Interviewer: A tryptophan stands out on a helix of our target, an Hpt protein from Desulfatibacillum. Facing it is a 63-residue minibinder.

The target: MNLHESFDNKTIEYGSDLAWSKARPVMAEQASLVFDKQKFFAQVLGDMNLAKKVLKIFMDEAPVLMRGLEKAVNNGALESCQAIAHKIAGTAGSISALSLWSAAKQMEKAVLEEENVNLRLMKDEVLMQFDLFKRVIGWWGILEE

The starting binder: DDDEEELEFLRDALEYFEDLADRIAAEIAASGAGSGETRELRRILRILRLIAARIRRQIRALQ

Modelled complex:
């Protein structure tokens, strides 16, 4: 989504909270499981500029982490899989990306505890949750300010 | 249970913010004291440390 275009839409309409509240109840409920806006804003002390900076850092770093995870899984590099999943969990935690955090945490634990872990399946779940998070963030328009 | 999951979440988030603060501090040190370009980095660093302190309090409240 182009930030300029999103900003223009926001200035004409009520803020992103109102746009969020117009979503169908099922979508709104599912979106908060992906990204907990209230938890995130409390965590950054209500500072909108900081919220945008932290989220921007995540959006810049997460694709690199996802590519690294794919490579580690393809190579069967268990130590790298664990380390990258741990890092994904940390960055997802910083922005209250709850479902992504959960997927990354489950992968991290499975690698540490496993005999028959399906690394490819767990990586696919992490990547899907990242894609869902990107869609939710775009829908909520938080980066438009 | 819910408290244990929340503790895991808070610890993961704390580690991230502490690591980010360390990276910002290292960038400030590399730029030299008093540089105008480090003023924003110092502001960010101060806020990151406040966030970490808040998360530590939340962790203590759940233990």
């Amino acid at each position: 989504m182009n930030l300029h275009e999103s900003f223009d839409n926001k200035t004409i309409e009520y803020g992103s909270d109102l746009a969020w509240s117009k979503a169908r109840p099922v979508m709104a409920e599912q979106a908060s499981l992906v990204f907990d806006k209230q938890k995130f804003f409390a965590q950054v002390l209500g500072d909108m500029n900081l919220a945008k900076k932290v989220l921007k850092i995540f959006m810049d770093e997460a694709p690199v982490l996802m590519r690294g995870l794919e490579k580690a899984v393809n190579n069967g590099a268990l130590e790298s899989c664990q380390a990258i999943a741990h890092k994904i969990a940390g960055t997802a935690g910083s922005i209250s990306a709850l479902s992504l955090w959960s997927a990354a945490k489950q992968m991290e634990k499975a690698v540490l505890e496993e005999e028959n872990v399906n690394l490819r399946l767990m990586k696919d779940e992490v990547l899907m949750q990242f894609d869902l998070f990107k869609r939710v963030i775009g829908w909520w328009g938080i980066l438009e300010e | 249970d819910d408290d244990e999951e929340e503790l895991e979440f808070l610890r993961d988030a704390l580690e991230y913010f502490e690591d980010l603060a360390d990276r910002i501090a290292a960038e400030i040190a590399a730029s030299g004291a008093g540089s105008g370009e480090t003023r924003e980095l110092r502001r960010i660093l101060r806020i990151l440390r406040l966030i970490a302190a808040r998360i530590r309090r939340q962790i203590r409240a759940l233990q």

How do they meet?

Designer: That tryptophan is target W101. The binder's first helix lays E5, E8 and F9 against it, then crosses target G90 and G93. The second helix covers target V44, L45 and L50. Every structure and binding verdict here comes from computation, not measurement.

Interviewer: Consider Y16S, in the first helix. Does it raise, lower or preserve binding?

Designer: It raises predicted binding greatly. Tyrosine rests against target G90, T91 and S94, while serine stays against G90 and hydrogen-bonds to S94. Salt bridges also form from binder D19 to target K87 and binder R43 to target D47, though binder F17 leaves target V54. A small side chain may let the helix settle closer. This becomes the current lead.

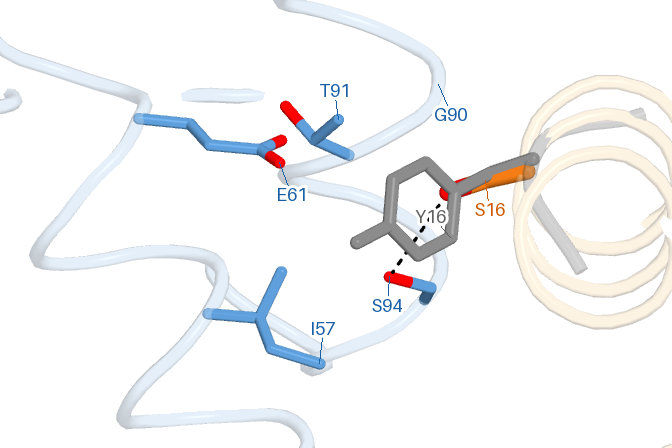
Y16S near target G90, T91 and S94, with the old side chain gray, the new one orange and target residues blue. Dashes in these pictures mark polar contacts in a single prediction; the text goes by what most predictions agree on, which may be fewer bonds.

Interviewer: Does the A13P, S16M, D19A mutant outperform the current lead?

Designer: No, it is predicted to underperform badly, with no reliable placement. These first-helix changes replace residues touching target G93, S94 and K87. Proline may distort the helix, but its effect isn't isolated.

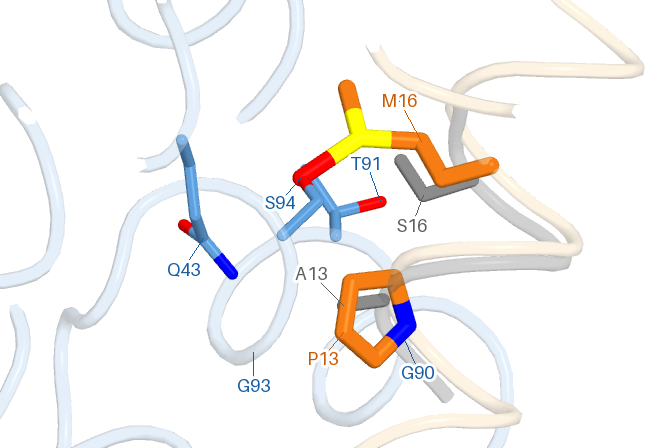
S16M and A13P near target G90, G93 and S94.

Interviewer: Does A13S with R43N and L48P retain, exceed or fall short of the lead's binding?

Designer: It falls far short in the prediction, and its position is uncertain. Serine adds polarity opposite target G93, asparagine lacks the charge that pairs with target D47, and proline may disrupt the second helix.

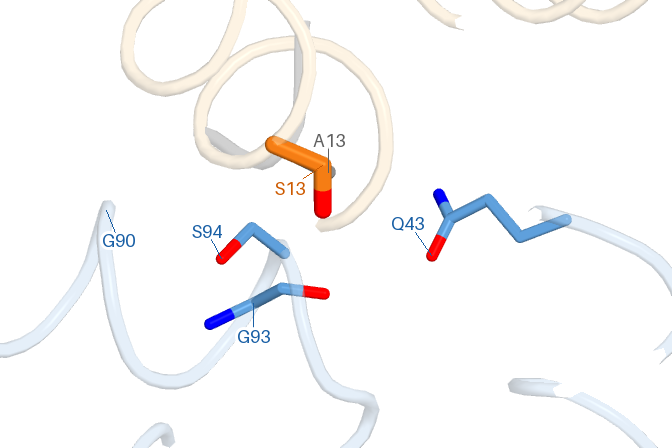
A13S near target G93 and S94.

Interviewer: My colleague thinks the D12L, R23H, L50F mutant binds more poorly than the lead. Is that true?

Designer: The prediction agrees, by a wide margin, and offers no dependable pose. Binder D12 and R23 form salt bridges with target K105 and E61, so losing those charges is a plausible cause. Binder L50 only grazes target L45 beforehand.

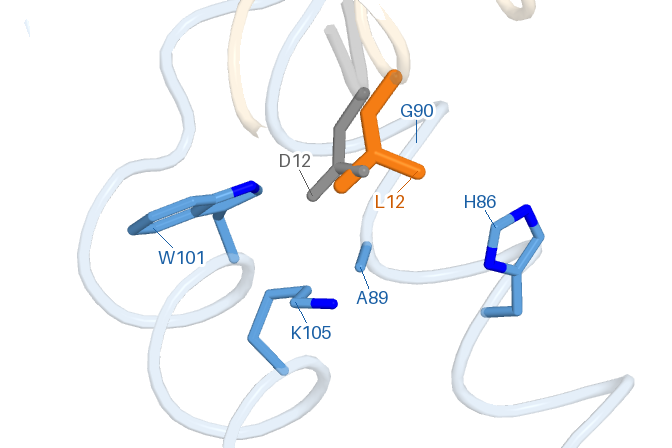
D12L near target A89, W101 and K105.

Interviewer: Compare the E15Q, L50Y mutant with the lead. Which binds more tightly?

Designer: The lead, by a large predicted margin. Glutamine keeps the hydrogen bond to target H86 but loses the packing against it. Tyrosine makes fuller contact with target L45, while neighboring binder I51 slips off target V44. These modest shifts don't readily explain so large a drop.

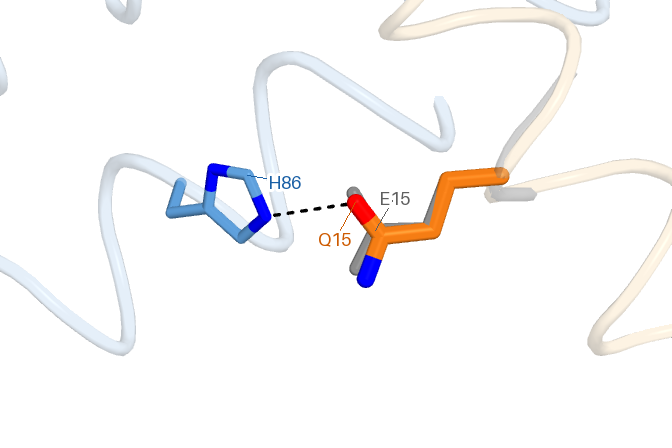
E15Q beside target H86.

Interviewer: Is D12Y with R43S likely to harm binding?

Designer: Yes, it is predicted to be very harmful. Tyrosine spreads across target H86, A89, G90, W101 and K105 and hydrogen-bonds to E108. But aspartate's hydrogen bond to W101 and salt bridge to K105 disappear, as do arginine's bridge to target D47 and binder S16's bond to target S94. Broader contact apparently cannot replace those polar pairings.

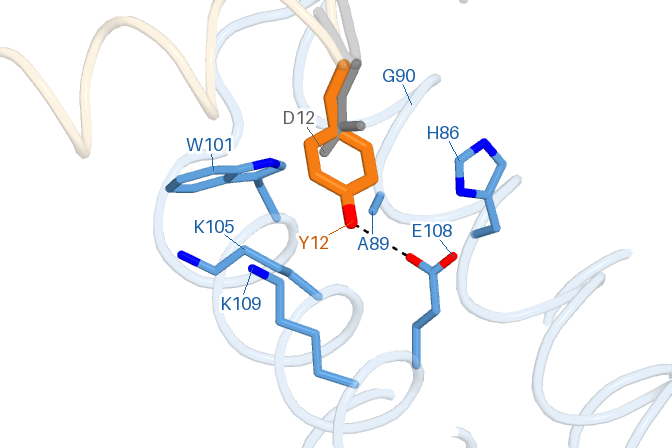
D12Y near target H86, W101, K105 and E108.

Interviewer: Consider E5F with E15W, both in the first helix. Is binding raised, lowered or preserved?

Designer: Lowered, in the prediction. Phenylalanine hardly reaches target W101, where glutamate packs. The new tryptophan trades the hydrogen bond with target H86 for contact with K87 and G90. Either loss could matter.

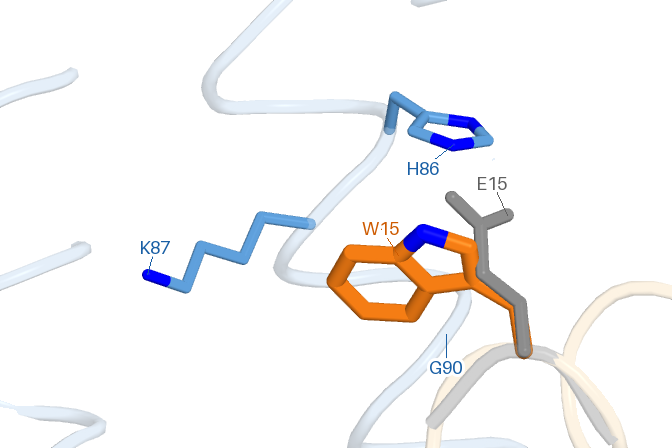
E15W near target H86, K87 and G90.

Interviewer: Does the second-helix mutant I47M, L48Y outperform the lead?

Designer: Yes, it is predicted to bind better. Methionine keeps contact with target L50 and adds D47. Tyrosine lies against target L50 and V54, where leucine only brushes L50. Binder F17 regains target V54 and binder R54 hydrogen-bonds to target Q43, although binder S16 loses its bond to target S94. The pair probably fills this largely hydrophobic patch better, and both changes enter the current lead.

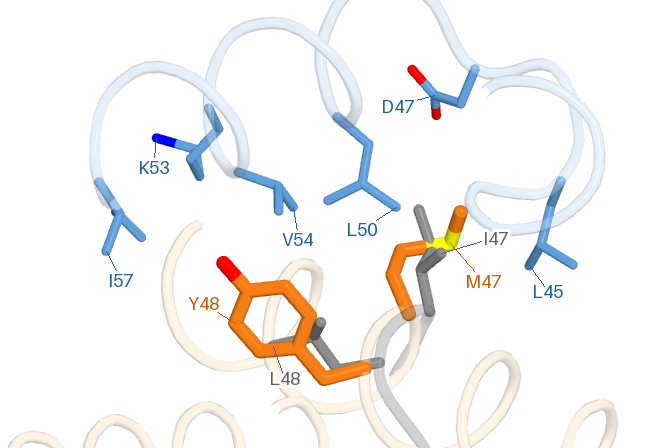
I47M and L48Y near target D47, L50 and V54.

Interviewer: Does R43G with Y48L retain, exceed or fall short of that lead's binding?

Designer: Predicted binding falls far short. Restoring leucine gives up tyrosine's contacts with target L50 and V54, and binder F17, R54 and I55 all release target Q43. Binder R43 only skims target D47 in this lead, but glycine could loosen the helix, so leucine cannot take all the blame.

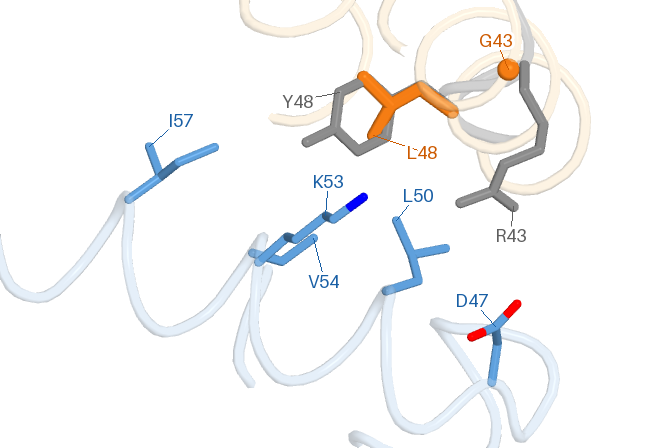
Y48L and R43G near target D47, L50 and V54.

Interviewer: My colleague expects weaker binding from E6Q, R23M and I51M together. Do you agree?

Designer: Yes, it is computed to be far weaker, with no trustworthy arrangement. The first-helix changes remove charges paired with target K39 and E61, while I51M alters a side chain nestled against target V44, L45 and L50. Their effects can't be separated.

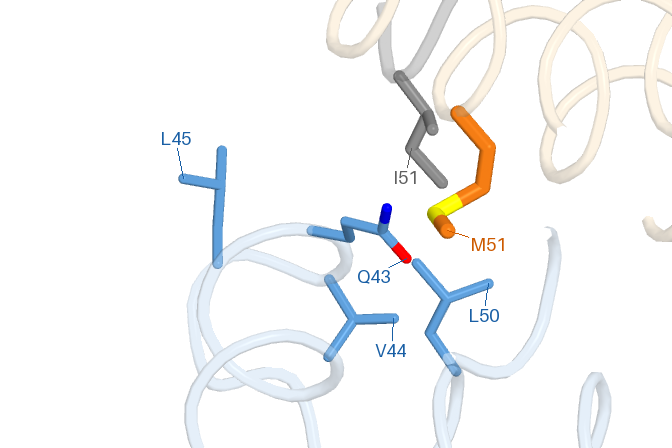
I51M near target V44, L45 and L50.

Interviewer: Which binds more tightly, the F9Q, A13V, I55Y mutant or the lead?

Designer: The lead is predicted to, by far, and the mutant finds no convincing fit. Binder F9 sits among target K39, G93, S96, L98 and W101, a niche glutamine probably fills poorly. Valine may crowd target G93, and tyrosine adds bulk at target Q43.

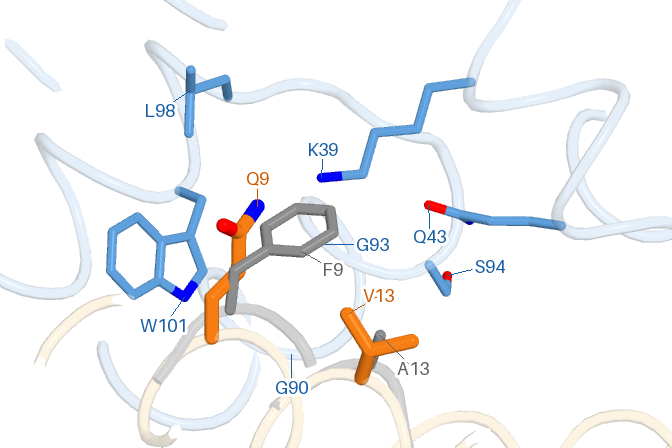
F9Q and A13V near target G93, L98 and W101.

Interviewer: Are F17K, M47Y and R54K together likely to be harmful?

Designer: Yes, severe harm is predicted, and the pose is unresolved. F17K puts a charge where a ring meets target Q43, V54 and S94, which is probably costly. The second-helix changes might also disturb contacts with target D47, L50 and Q43.

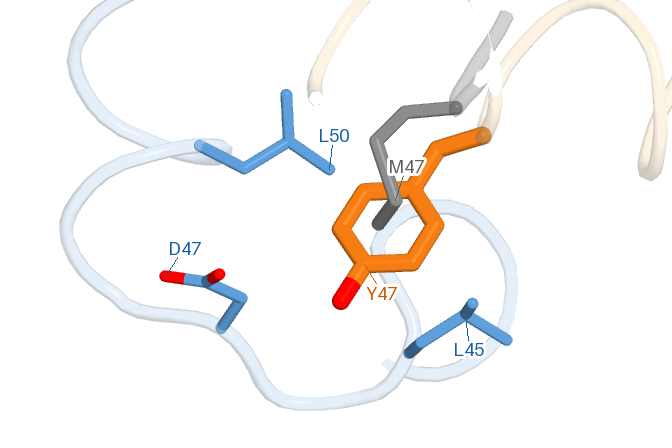
M47Y near target L45, D47 and L50.

Interviewer: Consider D12G alone. Does it raise, lower or preserve binding?

Designer: It lowers predicted binding sharply. Glycine merely grazes target G90, giving up packing against A89 and W101, the W101 hydrogen bond and the K105 salt bridge. Binder A13 also leaves target G93. This isolates the importance of position 12, though glycine's flexibility may add to the cost of the lost contacts.

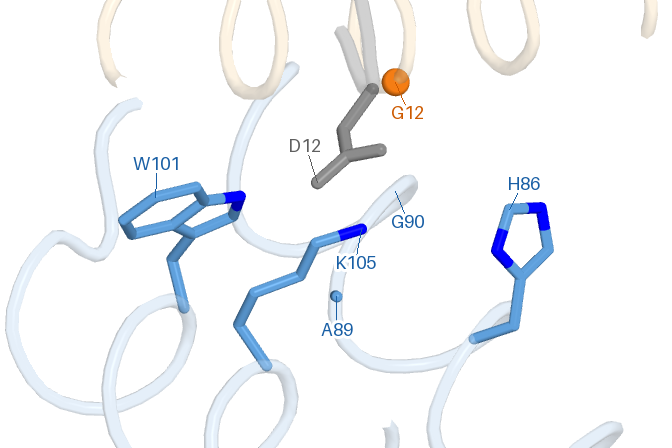
D12G near target G90, W101 and K105.

Interviewer: Does the E5I, L20Y, I51V mutant outperform the lead?

Designer: Yes, its predicted binding is better. Isoleucine stays against target W101. Tyrosine keeps leucine's contact with target I57 and also reaches S94, hydrogen-bonding to it. Valine holds target V44 and L45, exchanging L50 for Q43. Binder S16 now hydrogen-bonds to the target backbone at G90 and T91. The added polar contacts may explain the gain, but no change is isolated. All three join the current lead.

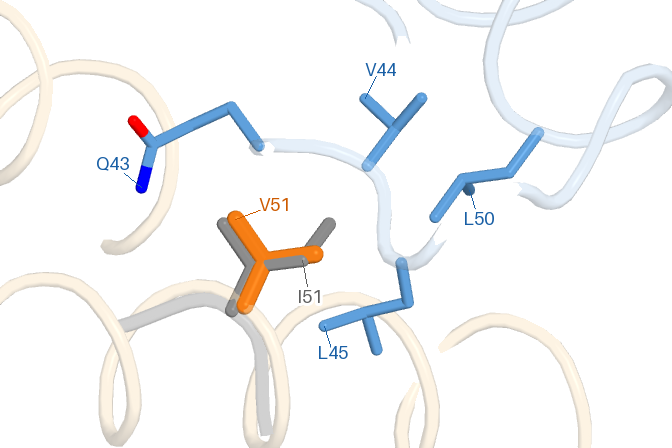
I51V near target Q43, V44, L45 and L50.

Interviewer: Does V51A retain, exceed or fall short of this lead's binding?

Designer: It retains about the same predicted binding. Alanine only brushes target Q43 and L45, while binder L50 leaves target L45 and binder Q58 loses its hydrogen bond to target Q43. Valine's fuller packing therefore seems dispensable, but with no clear gain, the lead keeps V51.

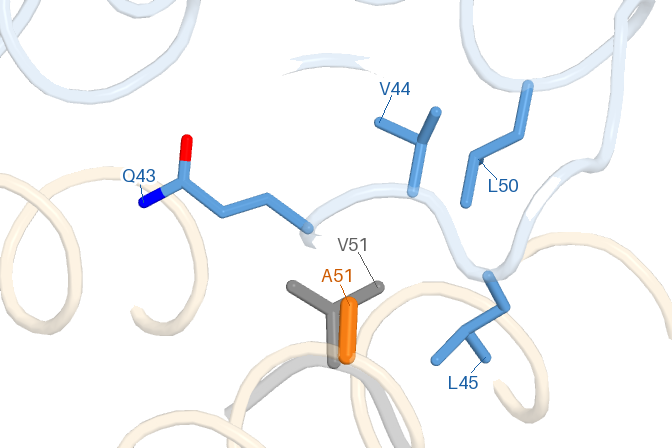
V51A near target Q43, V44 and L45.

Interviewer: Is my colleague correct that E6I with E15K binds more poorly than the lead?

Designer: Yes, according to the prediction. Isoleucine forfeits the salt bridge to target K39. Lysine still hydrogen-bonds to target H86 but no longer packs against it, and binder R54 and Q58 lose their bonds to target Q43. Removing acids beside a lysine-rich surface plausibly hurts. Neither change is kept.

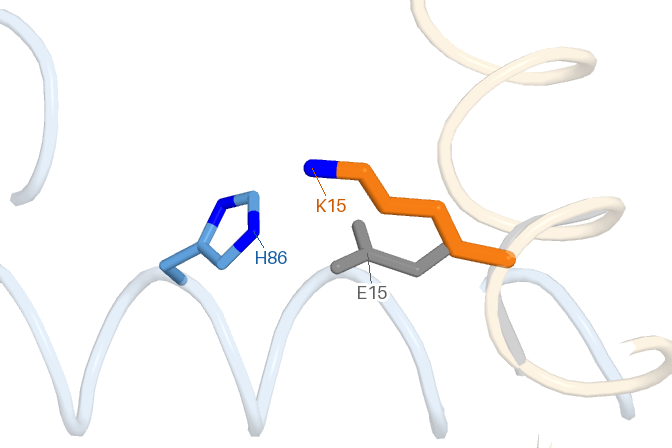
E15K beside target H86.

Interviewer: Which design comes out best overall?

Designer: The one carrying E5I, Y16S, L20Y, I47M, L48Y and I51V. It is predicted to bind far better than the start, with a confidently modelled interface.

Its sequence: DDDEIELEFLRDALESFEDYADRIAAEIAASGAGSGETRELRRILRMYRLVAARIRRQIRALQ

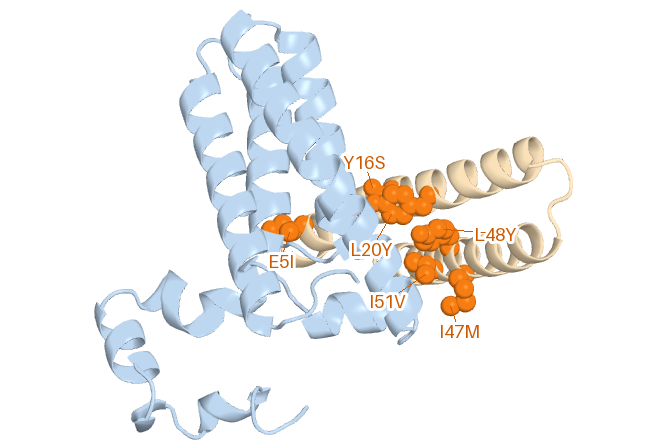
The whole final complex, with the target pale blue, the binder pale orange and side chains that differ from the start as orange spheres.

Interviewer: What does this target want from a binder?

Designer: On the first helix, the predictions favor aspartate at binder position 12, pairing with target W101 and K105, and a small serine at 16, close to target G90. Single changes support both.

Other preferences come from combined changes and are less certain. They favor binder F9 beside target W101, a compact A13 over target G93, F17 against target V54, and Y20 spanning target I57 and S94. Around these, binder E6, E15 and R23 complement target K39, H86 and E61. On the second helix, binder M47 and Y48 suit the patch around target L50, while position 51 accepts valine or alanine.

The predictions disfavor mutants that put proline or glycine into the helices, swap the interface phenylalanines for polar residues, or give up salt bridges for extra bulk.